A valine lies on a strand of FlhE, a flagellar protein from Salinicola, offering a binder both a greasy side chain and a backbone to hydrogen-bond with. Our starting nanobody sits against it.

Target, possibly one domain of FlhE: MSLALTLCATLGTSEAVAAAAGSWVGALPRQVVVASQRALSSDQVMPPAHLGQASVTRVSWRFDVEGPVQGLEAKLCQAELCVALDTTHGSTRRFAGRDAAQPLRFEFRLRPRSGTRAVISHGQIMVDFARGAPLTGGKKAK

Starting nanobody: DVQLVESGGGLVQPGGSLRLSCAASESSLGPNLVAWYRQGPGEQRELVAVIWVRGTIFYADSVKGRFTISRDNAKNMVYLLMSNLRPEDTAVYYCNRGSNTPWGQGTQVTVSS

Every structure and binding effect here is computed, and none is measured. Numbering runs sequentially along each chain, not by an antibody scheme, and residues are the nanobody's unless assigned to the target. Each mutant is built on and compared with the parent sequence, the best design so far.

## Mutant 1

Assume F58L+S99G were introduced. Is binding predicted to drop?

Prediction: yes, sharply. In the parent, F58 in CDR2 rests on target M126. S99 in CDR3 pairs backbones with that valine, target V25, hydrogen-bonds to the target's M46 backbone and lies against its P47 and P48. The mutant has no reliable pose; losing the ring, the hydroxyl or both could be responsible.

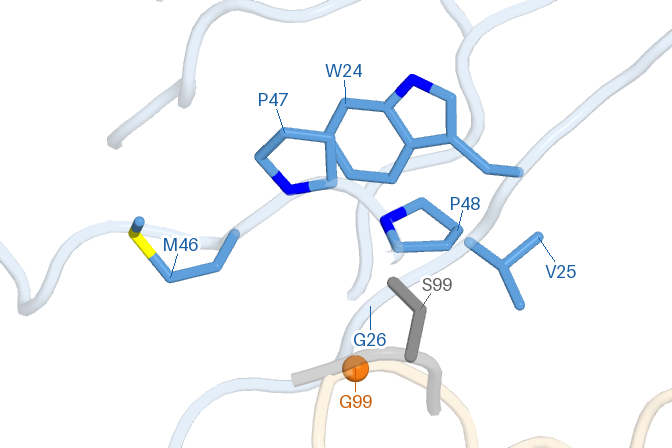
S99G near target V25, M46 and P47, with the old side chain gray, the new orange and target residues blue. Throughout, dashed lines are the polar contacts of just the one model drawn; only those that persist from model to model count as bonds in the text.

## Mutant 2

Does W52S+N100W favour binding or disfavour it?

Prediction: it strongly disfavours it. W52 in CDR2 lies against target R62 and H122, while N100 in CDR3 hydrogen-bonds to the target's A27 backbone. The mutant cannot be placed with confidence. Perhaps serine covers too little, or tryptophan crowds the backbone.

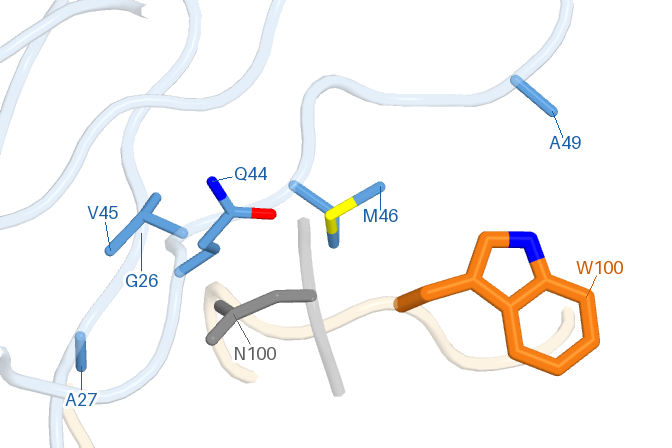
N100W near target A27 and M46.

## Mutant 3

Is N32Y+S99G something I'd regret ordering?

Prediction: probably; binding gets much worse. N32 in CDR1 touches target A27 and H122 and hydrogen-bonds to the target's G123 backbone. Both mutations remove a small polar group that binds backbone, which may explain why no dependable pose emerges.

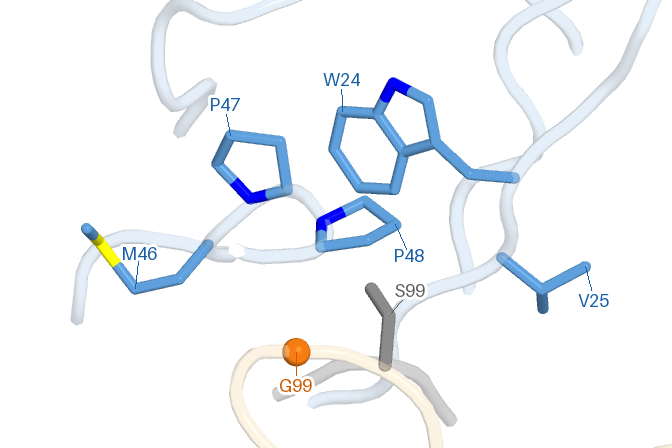
S99G near target V25, M46 and P48.

## Mutant 4

Suppose we introduce S99D+N100A. Should we expect weaker binding?

Prediction: yes, far weaker, with the pose unresolved. Aspartate brings charge to the target backbone that S99 bonds with, and alanine lacks the amide of N100. Either could undermine CDR3.

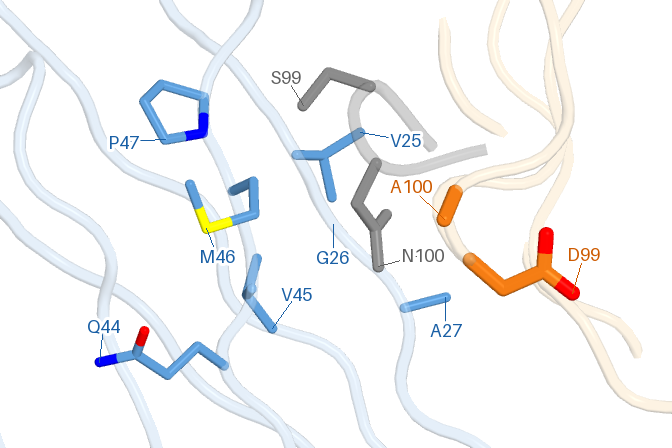
S99D+N100A laid onto the parent's pose, near target V25, A27 and M46.

## Mutant 5

Does L33I+F58Y help binding or hinder it?

Prediction: it hinders it. In CDR1, I33 keeps leucine's contacts with target A27 and Q124 and adds target V25. Y58 stays on target M126 and gains a hydrogen bond to target S23. These added contacts do not explain the decline.

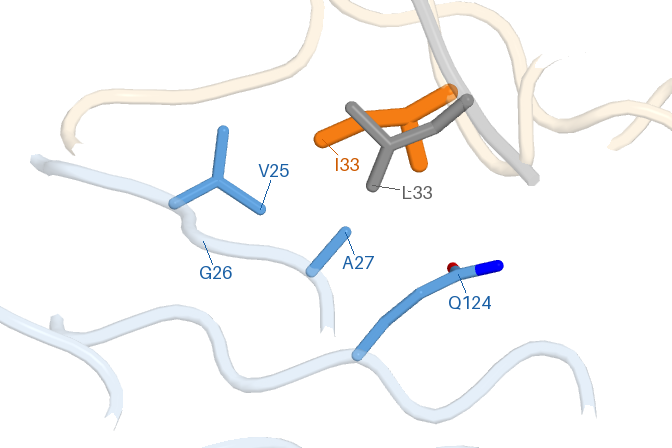
L33I near target V25, A27 and Q124.

## Mutant 6

Would I regret ordering L33Y+N100R?

Prediction: probably; binding falls steeply. Both side chains grow, one beside target A27 and Q124, the other beside target M46. Crowding is plausible, but there is no trustworthy pose to confirm it.

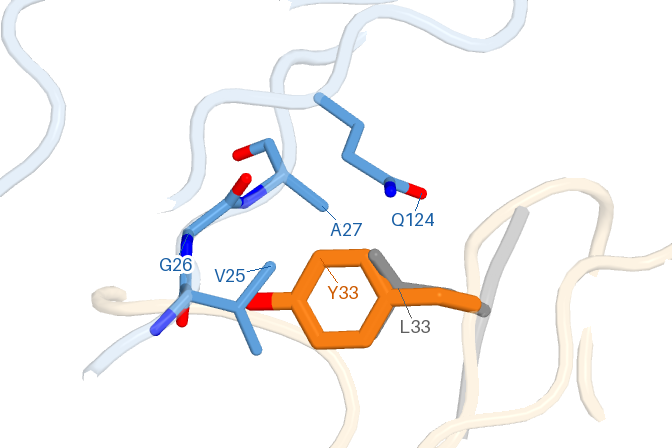
L33Y laid onto the parent's pose, near target A27 and Q124.

## Mutant 7

Assume N32L+V53I were introduced. Is binding predicted to drop?

Prediction: yes. Leucine resembles N32 in size, but its side chain cannot hydrogen-bond to target G123. Isoleucine enlarges V53, which touches target H122 from CDR2. The pose is uncertain, and either could contribute.

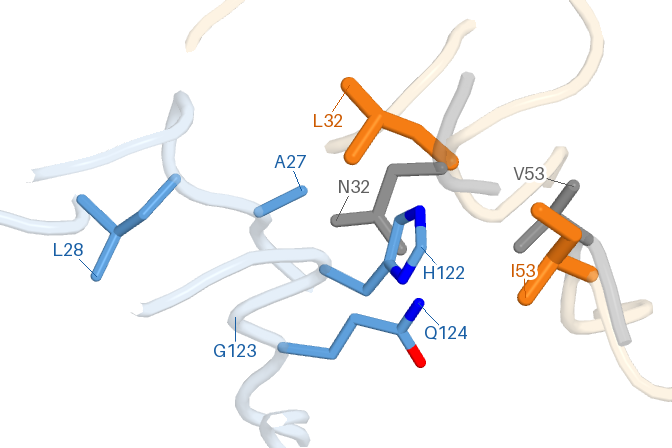
N32L+V53I near target H122 and G123.

## Mutant 8

Does S99T+N100I favour binding or disfavour it?

Prediction: it heavily disfavours it, leaving no convincing pose. Threonine keeps the hydroxyl, but both replacements branch close to the backbone, which may fit poorly beside target V25 and M46. The N100 amide also disappears.

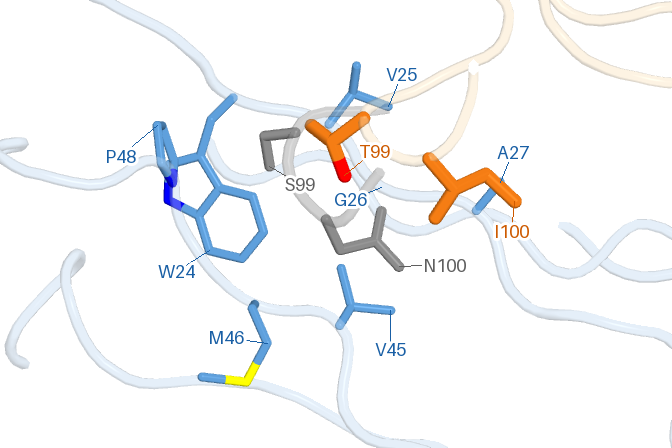
S99T+N100I near target V25, A27 and M46.

## Mutant 9

Is V50L+N100M an order I'd regret?

Prediction: probably; binding is much weaker. V50 in CDR2 only grazes target V25 and M126, and N100 touches target M46. Larger greasy side chains might add packing, yet no firm pose results. Crowding or the missing amide could be why.

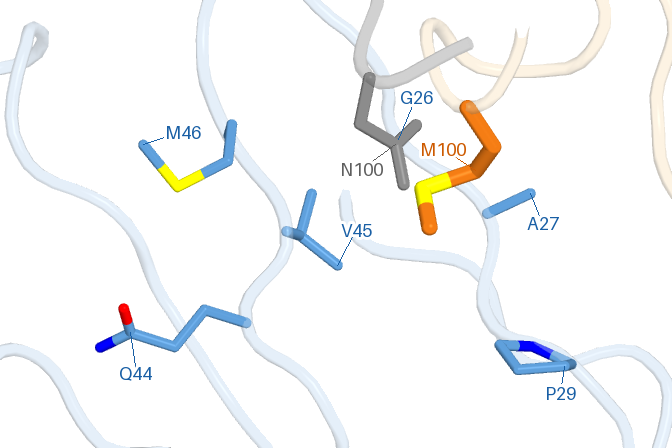
N100M laid onto the parent's pose, near target A27 and M46.

## Mutant 10

Suppose we introduce V53T+T56D. Should we expect weaker binding?

Prediction: no, stronger. In CDR2, T56 only brushed target R62, whereas D56 forms a salt bridge with it. T53 gives up valine's contact with target H122, and N32 gains a hydrogen bond to the target's L28 backbone. Charge pairing is a plausible cause, though untested alone. This becomes the parent sequence.

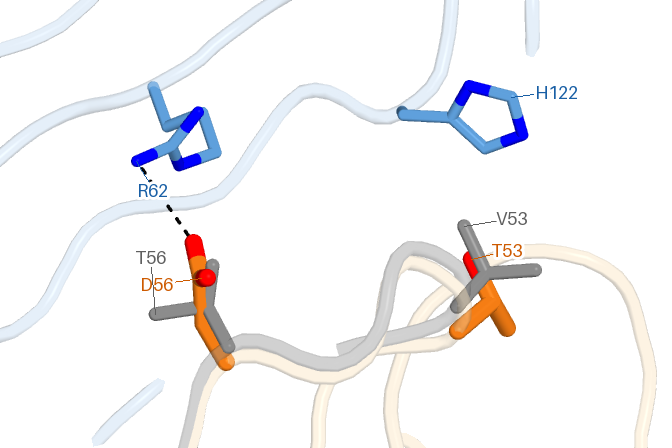
V53T+T56D near target R62 and H122.

## Mutant 11

Does L33A+N100H help binding or hinder it?

Prediction: it hinders it greatly. In this parent, L33 rests on target V25 and A27, and N100 hydrogen-bonds to the backbone of target Q44 and M46. The mutant's placement is unclear. Alanine may leave a gap, and histidine may not reproduce the amide's geometry.

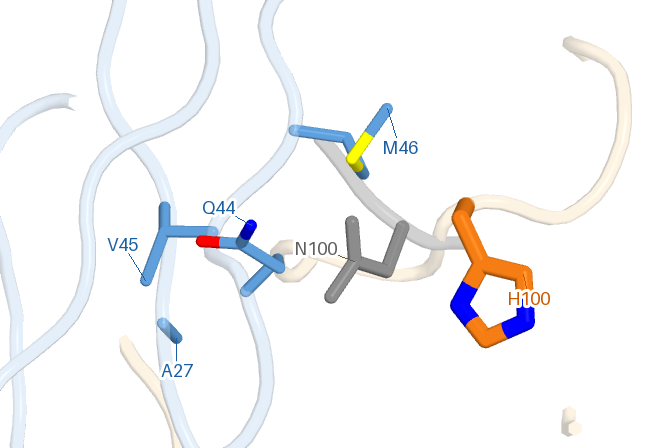
N100H laid onto the parent's pose, near target Q44 and M46.

## Mutant 12

Would I regret ordering L33H+N100G?

Prediction: probably; binding drops a long way. Histidine puts a polar ring where leucine met the nonpolar target V25 and A27, while glycine removes the N100 side chain. Either might explain the lack of a settled pose.

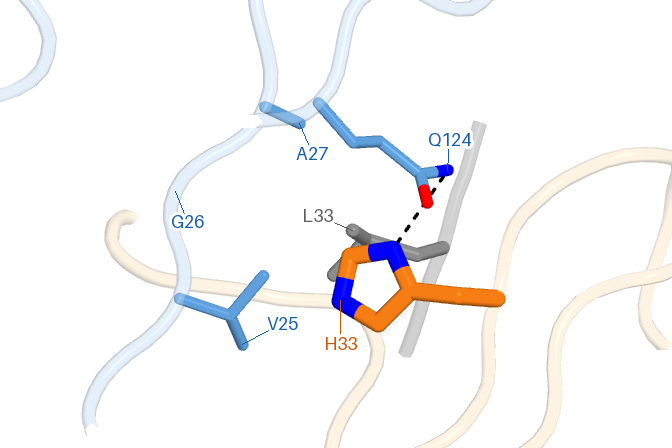
L33H near target V25 and A27.

## Mutant 13

Assume V50Y+G98D were introduced. Is binding predicted to drop?

Prediction: yes, sharply. Position 50 trades target V25 for target M126. In CDR3, D98 presses on target G26 and A27, which glycine only skimmed. The nanobody shifts, and N32 loses both hydrogen bonds to target backbone, suggesting that the added bulk displaces it.

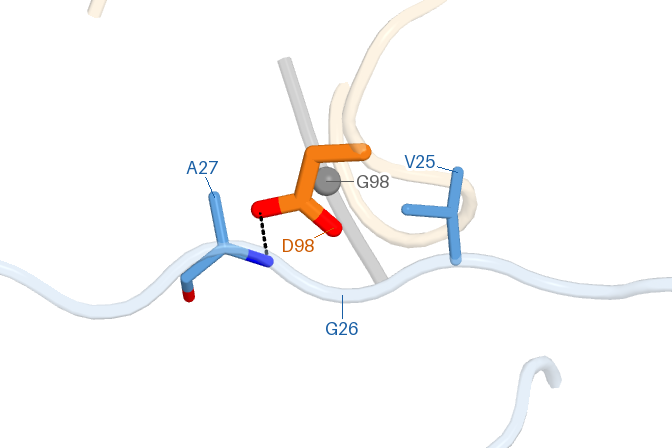
G98D near target V25, G26 and A27.

## Mutant 14

Does N32Y+N100P favour binding or disfavour it?

Prediction: it strongly disfavours it. Y32 touches target H122 and Q124 but loses asparagine's hydrogen bonds to target L28 and G123. P100 loses those to target Q44 and M46. The pose moves, and the contacts gained elsewhere apparently cannot compensate.

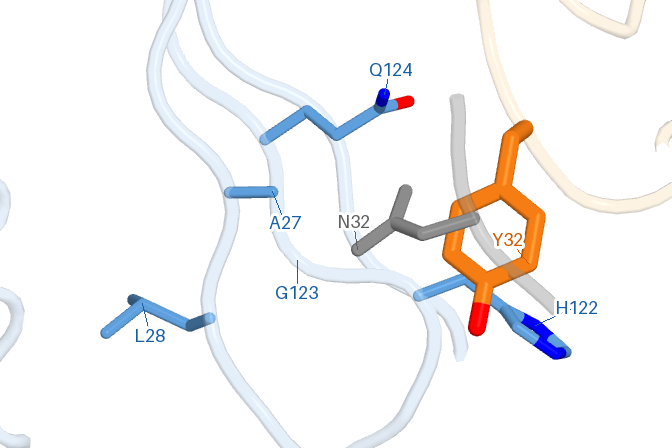
N32Y near target L28, H122, G123 and Q124.

## Mutant 15

Is P31E+I57T something I'd regret ordering?

Prediction: no, binding improves. E31 in CDR1 only brushes target H122, as proline did, and position 57 in CDR2 has no consistent contact before or after. The effect may be indirect: T53 now touches target H122 and hydrogen-bonds to target Q124, although N32 and W52 each lose a hydrogen bond. Both mutations join the parent sequence.

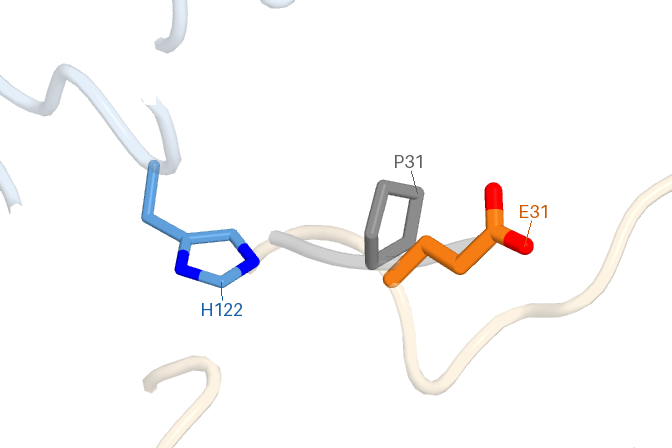
P31E near target H122.

## Mutant 16

Suppose we introduce R54S+F58R. Should we expect weaker binding?

Prediction: no, stronger. In CDR2, S54 gives up arginine's salt bridge with target D64 and settles against target R62. The nanobody's R58 keeps phenylalanine's contact with target M126 and adds a salt bridge to target D128, despite approaching the target's own R58. Arginine's long stalk and charged tip seem to suit this mixed patch. D56 loses its salt bridge, while N32 regains its bond to target G123. Both mutations carry forward.

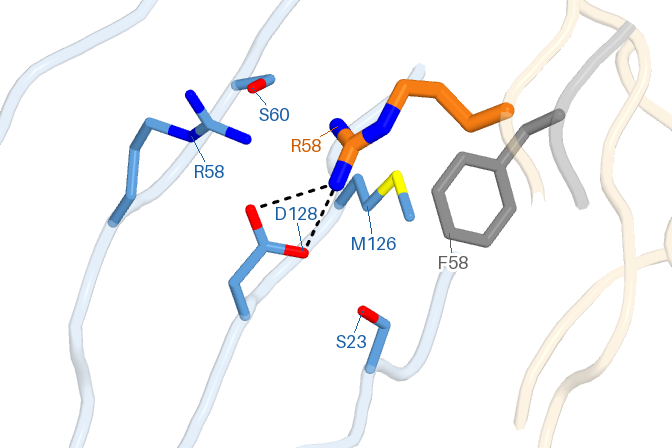
F58R near target R58, M126 and D128.

## Mutant 17

Does S54I+S99A help binding or hinder it?

Prediction: it hinders it greatly. I54 still touches target R62, and A99 still pairs backbones with target V25. But the hydrogen bond to target M46 disappears, as do both of N32's to target backbone. The missing hydroxyl is a reasonable suspect, though isoleucine may share responsibility.

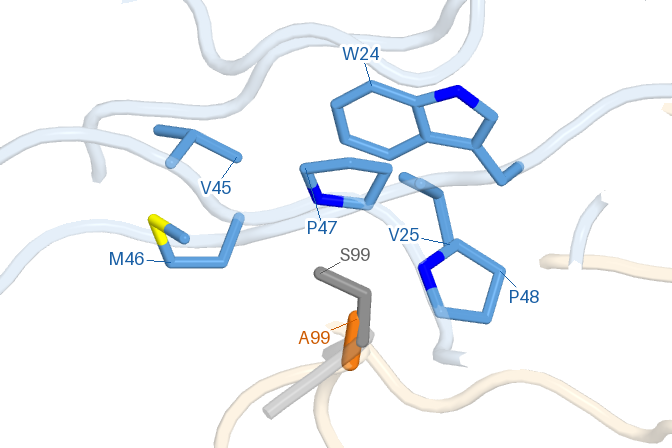
S99A near target V25, M46 and P48.

## What FlhE wants

The best design is mutant 16, carrying P31E+V53T+R54S+T56D+I57T+F58R. Its modelled interface is confident, and it is predicted to bind far better than the start.

Final sequence: DVQLVESGGGLVQPGGSLRLSCAASESSLGENLVAWYRQGPGEQRELVAVIWTSGDTRYADSVKGRFTISRDNAKNMVYLLMSNLRPEDTAVYYCNRGSNTPWGQGTQVTVSS

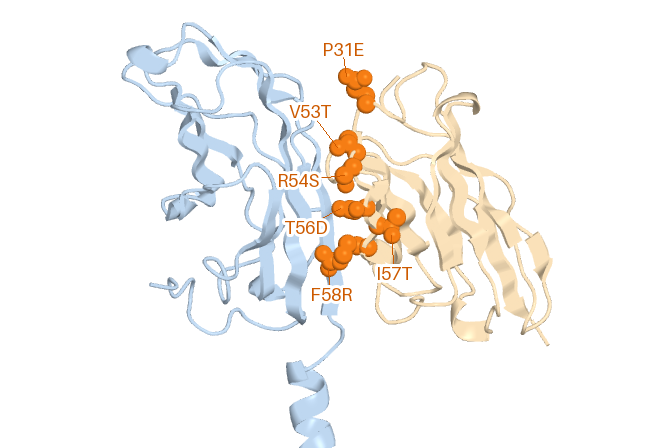
The final complex, with the target pale blue, the nanobody pale orange and side chains that differ from the start as orange spheres.

The predictions favour small polar side chains against the target's backbone: S99 at target V25 and M46, and N32 at target L28 and G123. They favour nonpolar cover for the target's strands, with L33 and framework L47 on target V25, and V50 and W52 on target M126. Framework Q44 adds hydrogen bonds to target H50 and R131.

The predicted gains come mostly with polar or charged mutations in CDR2. There, T53 hydrogen-bonds to target Q124, the small S54 sits against target R62, and R58 spans target M126 and D128.

The predictions argue against added bulk at 50 and 98, and against replacing N32, L33, S99 or N100, although N100 is not among the final design's main contacts. Every mutant carries two mutations, so these preferences are inferred from pairs, and no single mutation is proved responsible.